# Nanobody mutations against a Bacillus DUF1934 protein

The nanobody covers a patch of strands and adjoining loops on its target, a DUF1934 domain-containing protein from Bacillus. The surface mixes aromatic and aliphatic side chains with polar and charged ones. All structures and binding effects described here come from computer prediction, not from experiments.

Target sequence: MMKNGVPVQIHVHNVIQQGDDQNVIEFWTTGYYSTKDGATYIQYEEEHDFGHVKSLLKWTENELYIMRSGAVKMRQRFIEQQQTISNYETQYGTFRLATLTKSLGISTNQTDNRGTLKVHYDLNIGEEKHVHTLTIEYKEEQS

Starting nanobody: QVQLVESGGGLVQPGRSLRLSCAASGYDIGGGHLAWYRQAPGKQRELVASIDYMGLKFYADSVKGRFTISRDNGKNTVYLQMNSLKPEDTAVYYCNVHAEKYWGQGTQVTVSS

Residues are numbered sequentially along each chain, not by an antibody scheme. Each step mutates the current lead, initially the starting nanobody, and is compared with it.

## Phe58→Met

Phe58→Met, in CDR2, is predicted to strengthen binding. The phenylalanine lies against target Tyr88, Phe95 and Ile125. Methionine keeps the latter two and lets go of Tyr88, while binder Tyr27 comes to rest on target Asp49. A flexible hydrophobic chain may fit this spot more easily than a rigid ring. This design becomes the current lead.

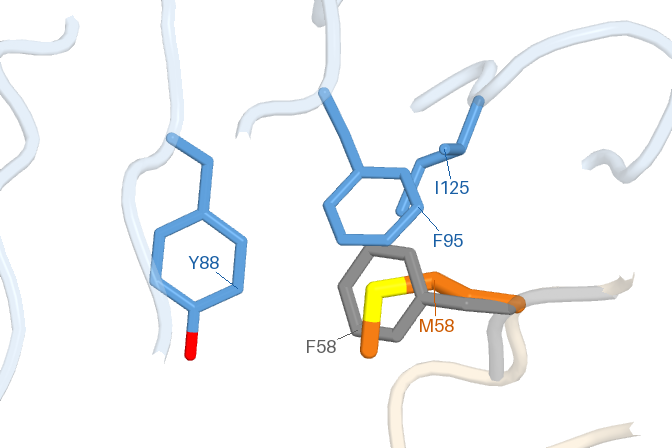
Phe58→Met beside target Tyr88, Phe95 and Ile125, with the old side chain in gray, the new one in orange and target residues in blue. Throughout, dashed lines are the polar contacts of just the one model drawn; the discussion ignores those that don't recur across predictions.

## Lys57→Tyr

Lys57→Tyr, also in CDR2, is expected to reduce affinity sharply. The lysine touches target Gln18, forms a salt bridge with Asp21 and makes a backbone hydrogen bond to His130. The tyrosine variant cannot be placed reliably on the target, so its contacts are unknown, though losing the positive charge is a plausible cause. Lys57 stays.

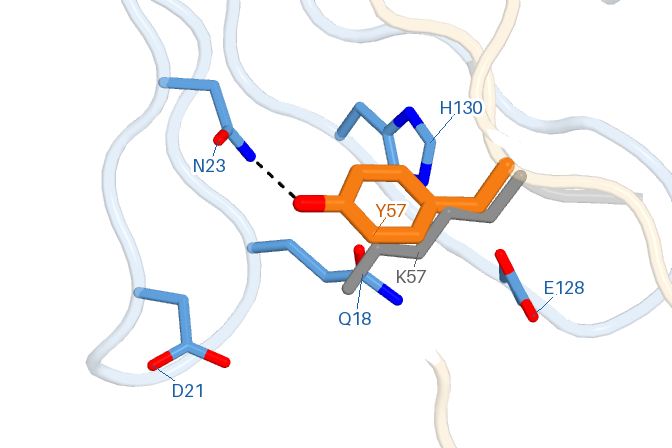
Lys57→Tyr near target Gln18, Asp21, Glu128 and His130.

## Leu56→Met

The CDR2 mutation Leu56→Met is predicted to be harmless, leaving binding about the same. Both residues nestle among target Tyr88, Leu123, Ile125 and His130, and methionine also reaches His132. The site appears to accept either hydrophobic chain, and the extra reach brings no evident benefit. The current lead keeps leucine.

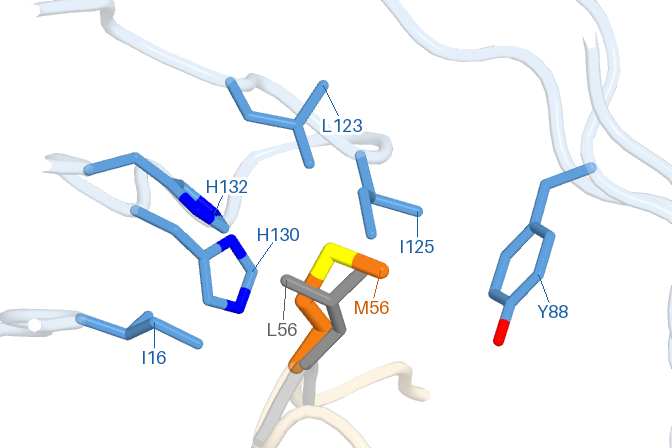
Leu56→Met among target Tyr88, Leu123, Ile125, His130 and His132.

## Gly30→Ser + Tyr53→Glu + Gly55→Leu

Together, Gly30→Ser + Tyr53→Glu + Gly55→Leu are predicted to boost binding greatly. In CDR1, Gly30 has no consistent partner, whereas serine makes a backbone hydrogen bond to target Asn23. In CDR2, Tyr53 leans on target His48, Phe50 and Val72; glutamate instead hydrogen-bonds to His48, touches Ile25 and makes its own backbone hydrogen bond to Asn23. Gly55 only skims the surface, while leucine covers target Ile16, Asp21, Gln22 and Asn23.

The nanobody also settles differently. Its His33 engages target Asp49 and its Met54 reaches Ile16, while its Ala35 and Ser50 leave Tyr92 and its Tyr27 no longer rests on Asp49 as before. A closer fit along the target strand carrying Asn23 may explain the gain, but no single mutation can take the credit. All three are carried forward.

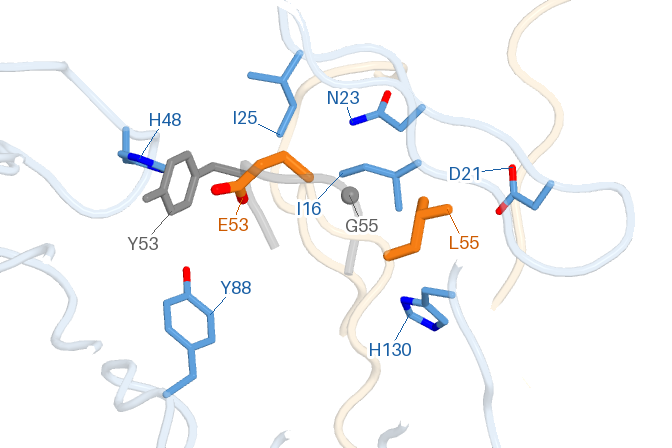
Tyr53→Glu and Gly55→Leu with target Ile16, Asp21, Asn23, Ile25 and His48.

## Tyr27→His

Tyr27→His, in CDR1, is expected to hurt binding. In the current lead, the tyrosine hydrogen-bonds to target Asp49, but histidine finds no lasting partner, probably because it is too short. Further off, the binder's framework residue Arg71 loses its links to target Asp21 and Gln22. Tyrosine is retained.

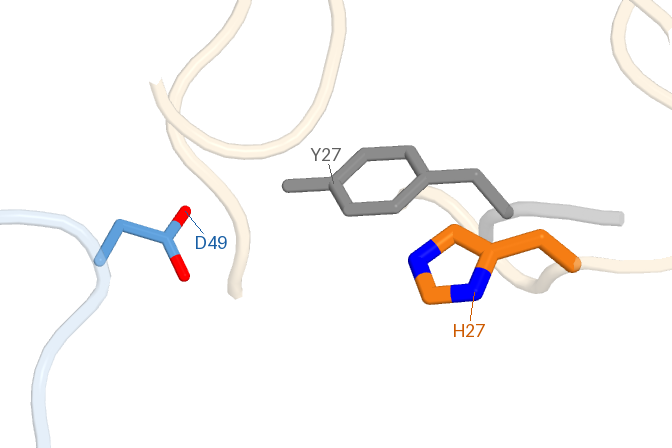
Tyr27→His next to target Asp49.

## Gly31→Glu

Another CDR1 mutation, Gly31→Glu, is predicted to weaken binding severely. Glycine only brushes target Asn23, and the glutamate variant yields no trustworthy arrangement of the complex. The contacts do not explain the loss, although the loop may need glycine's small size or backbone freedom. The mutation is dropped.

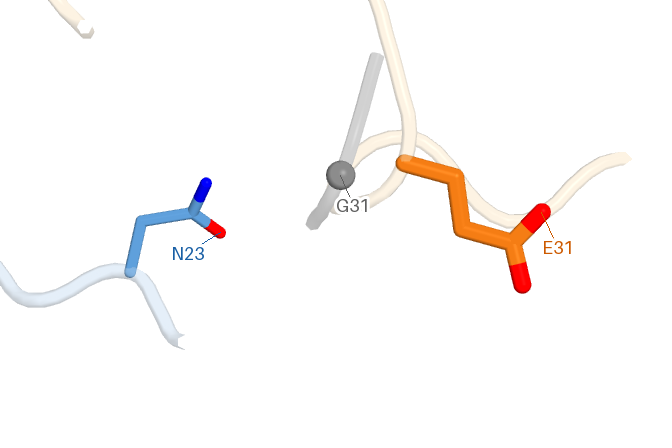
Gly31→Glu near target Asn23, with the variant laid onto the earlier design's pose.

## Lys57→Gly

Lys57→Gly is predicted to be very harmful to binding. At this stage the CDR2 lysine hydrogen-bonds to target Gln18 and pairs with Glu128. Glycine can do neither and merely grazes Phe95. The nanobody repositions, picking up contacts with target His48, Met74 and Tyr92, but its Glu53 comes away from Asn23 and Ile25. The lysine seems to help hold the whole loop in place, and it stays.

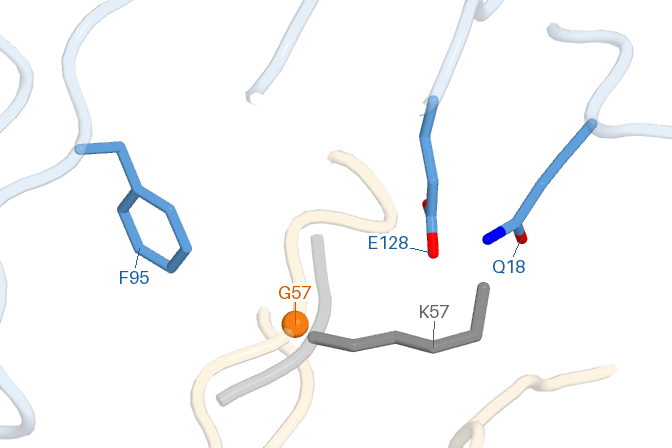
Lys57→Gly with target Gln18, Phe95 and Glu128.

## His33→Tyr

His33→Tyr, in CDR1, is expected to leave affinity essentially unchanged. Both rings touch target Asp49 and Tyr92, and the backbone hydrogen bond to Asp49 survives, though tyrosine gives up Phe50. In the framework, binder Asn73 gains a hydrogen bond to target Asn23, while Leu47 and Arg71 lose contacts. These trades appear to cancel, and histidine remains.

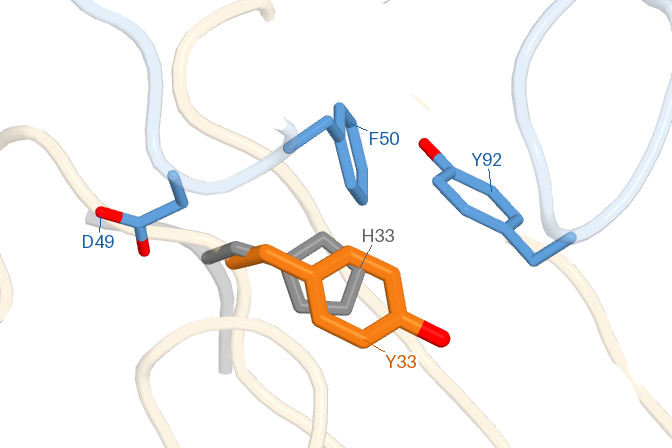
His33→Tyr against target Asp49, Phe50 and Tyr92.

## Lys57→Val

Lys57→Val is predicted to diminish binding. The short, nonpolar valine offers only a glancing touch on target Phe95 in place of the hydrogen bond to Gln18 and the salt bridge with Glu128. Since tyrosine and glycine also fare poorly, this position probably needs lysine's reach and charge more than mere bulk. The current lead is unchanged.

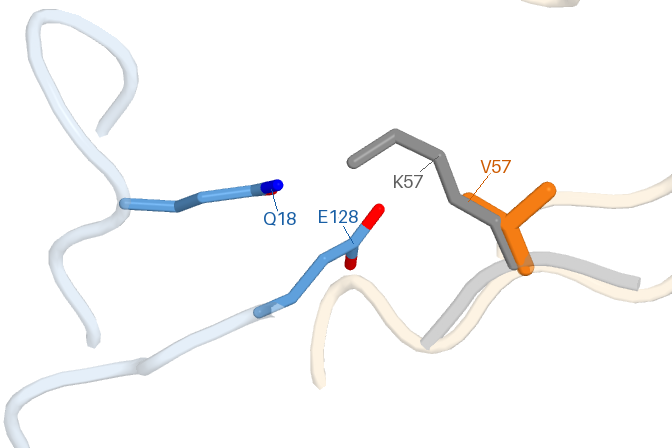
Lys57→Val near target Gln18 and Glu128.

## Leu55→Tyr

In CDR2, Leu55→Tyr is expected to reduce affinity. Leucine spans target Ile16, Asp21, Gln22 and Asn23; of these, tyrosine keeps only Asn23, and it adds Ile25. Binder His33 trades target Asp49 for a hydrogen bond to Gln91, and binder Glu53 loses its backbone bond to Asn23. The ring may fit leucine's place poorly enough to unsettle its neighbors. Leucine is kept.

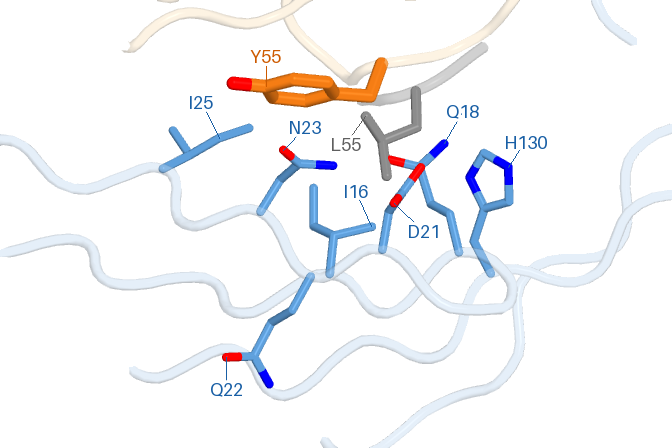
Leu55→Tyr with target Ile16, Asp21, Gln22, Asn23 and Ile25.

## Met58→Lys

Met58→Lys is predicted to weaken binding. This CDR2 methionine now lies across target Tyr92, Gly93 and Phe95, and lysine holds only Phe95. Binder Glu53 also loses its hydrogen bond to target His48. Lysine is similarly long and flexible, but its charge likely suits this aromatic surface poorly. Methionine stays.

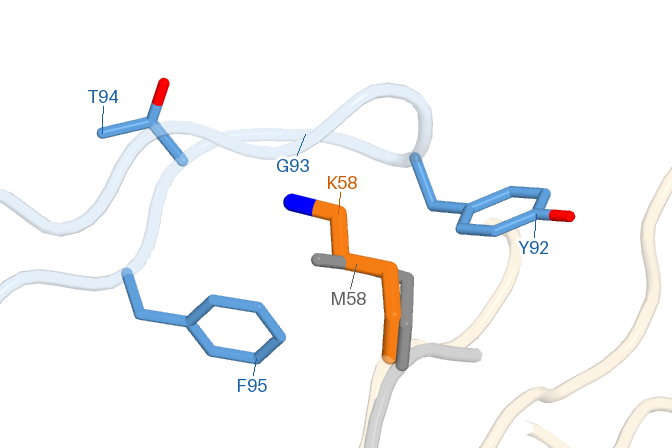
Met58→Lys beside target Tyr92, Gly93 and Phe95.

## Gly32→Tyr + Ser50→Asn + Met58→Leu

The combination Gly32→Tyr + Ser50→Asn + Met58→Leu is expected to hurt binding. Tyr32 in CDR1 presses on target Asp49 and Asn50 in CDR2 on target Tyr92, where the original residues make only faint contact. Leu58 keeps methionine's partners. However, binder Tyr27 loses its hydrogen bond to Asp49, and binder Leu55 slips off target Asp21 and Gln22. The added bulk may displace more useful contacts, but the responsible mutation cannot be singled out. None is kept.

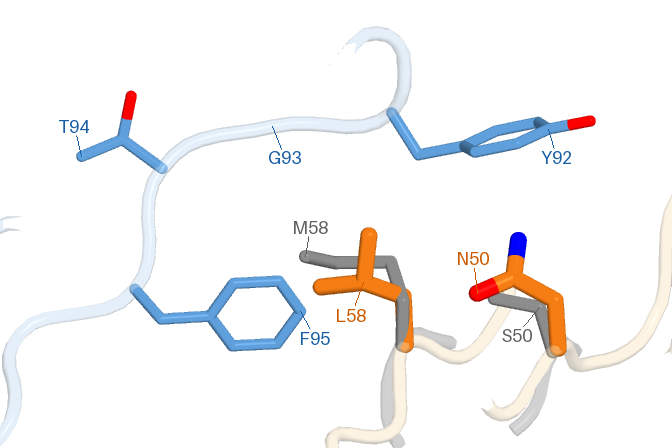
Met58→Leu and Ser50→Asn near target Tyr92, Gly93 and Phe95.

## Gly31→Ser + Glu53→Tyr + Met54→Arg

Gly31→Ser + Glu53→Tyr + Met54→Arg is predicted to diminish binding. Ser31 lacks even glycine's light touch on target Asn23. Tyr53 keeps the contacts with target Asn23 and Ile25 and adds Phe50, but it lies against His48 without glutamate's hydrogen bond. Arg54, like methionine, touches target Ile16 and Tyr88, but it lacks the backbone bond to His130 and sits near the positive Arg68. Binder Lys57 and Arg71 also lose their salt bridges. This step alone cannot apportion the blame, and the set is discarded.

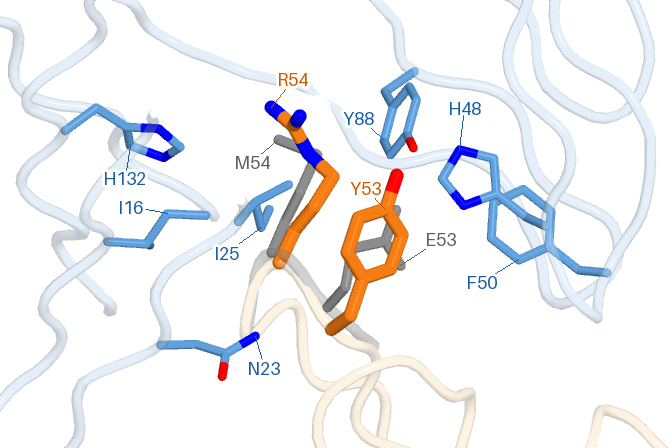
Glu53→Tyr and Met54→Arg with target Ile16, Asn23, Ile25, His48, Phe50 and Tyr88.

## Leu55→Lys

Leu55→Lys is expected to reduce affinity substantially. Lysine retains target Ile16 and Asn23, adds Ile25 and makes a backbone hydrogen bond to Gln18, but leaves Asp21 and Gln22. Binder Glu53 loses its hold on target Asn23, Ile25 and His48, and new hydrogen bonds to Tyr88 and Tyr92 elsewhere apparently do not compensate. As with tyrosine, replacing this compact hydrophobic residue seems to disturb the surrounding loop. Leu55 remains.

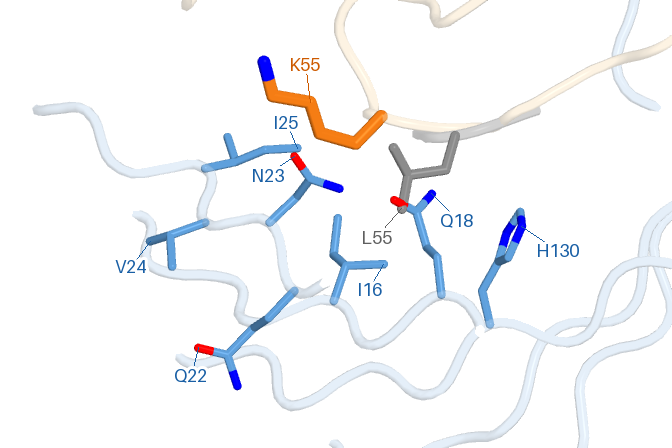
Leu55→Lys with target Ile16, Gln18, Gln22, Asn23 and Ile25.

## Met54→Arg

On its own, Met54→Arg in CDR2 is predicted to enhance affinity. Arginine preserves methionine's contacts with target Ile16 and Tyr88 and the backbone hydrogen bond to His130, its long stem presumably standing in for the hydrophobic chain. Binder Asn73 gains a hydrogen bond to target Asn23, while binder Leu47 and Arg71 lose contacts. The contacts do not readily explain the gain, especially with target Arg68 nearby carrying the same charge.

The result suggests that the earlier combination containing Arg54 suffers from Gly31→Ser, Glu53→Tyr or their interplay with the arginine. Met54→Arg is carried forward.

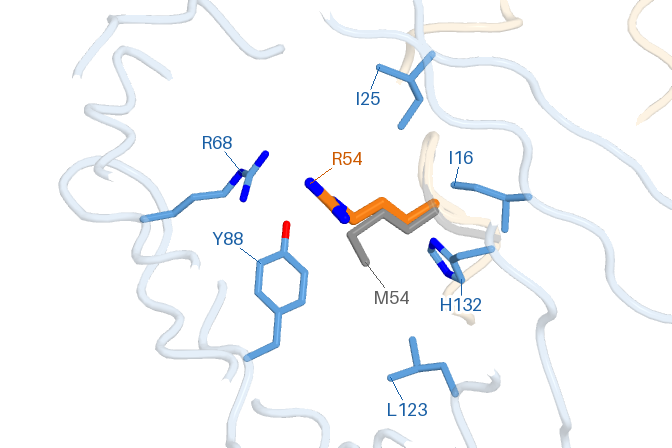
Met54→Arg with target Ile16, Arg68, Tyr88 and Leu123.

## The resulting design

The best design overall carries Gly30→Ser + Tyr53→Glu + Met54→Arg + Gly55→Leu + Phe58→Met. It is predicted to bind much more strongly than the starting nanobody, with moderate confidence in the modelled interface.

Final nanobody: QVQLVESGGGLVQPGRSLRLSCAASGYDISGGHLAWYRQAPGKQRELVASIDERLLKMYADSVKGRFTISRDNGKNTVYLQMNSLKPEDTAVYYCNVHAEKYWGQGTQVTVSS

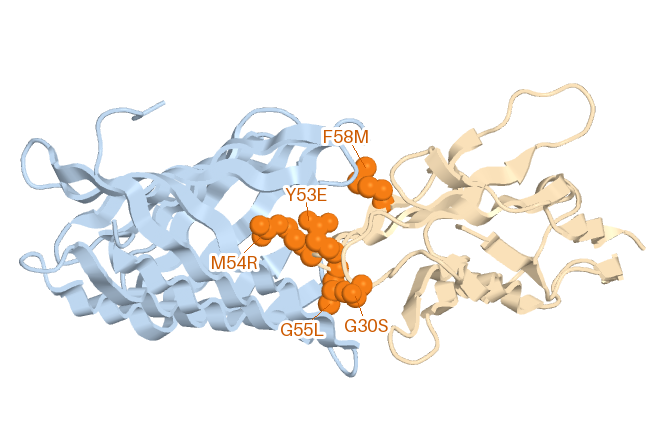
The whole final complex, with the target in pale blue, the binder in pale orange and side chains that differ from the start as orange spheres.

## What this target wants from a binder

The predictions favor an interface built around CDR2. Binder position 57 prefers lysine, which reaches target Gln18 and Glu128. Position 55 prefers leucine over target Ile16 and the Asp21–Asn23 stretch. Position 56 accepts leucine or methionine near target Tyr88 and Ile125, and position 58 does best with a flexible, uncharged methionine on Phe95. Arginine is favored at 54, despite target Arg68. Ser30 and Glu53 make backbone hydrogen bonds to target Asn23, though their benefit is seen only together with Leu55.

Around target Asp49, Phe50 and Tyr92, the predictions favor the long hydrogen-bonding Tyr27 and either histidine or tyrosine at binder position 33. CDR3 residues His98, Ala99 and Glu100 also touch these target residues but are untested.

The models argue against tyrosine, glycine or valine at 57, tyrosine or lysine at 55, lysine at 58 and histidine at 27. Position 31 is safest left as glycine. New contacts deserve caution when they come at the cost of existing hydrogen bonds and salt bridges.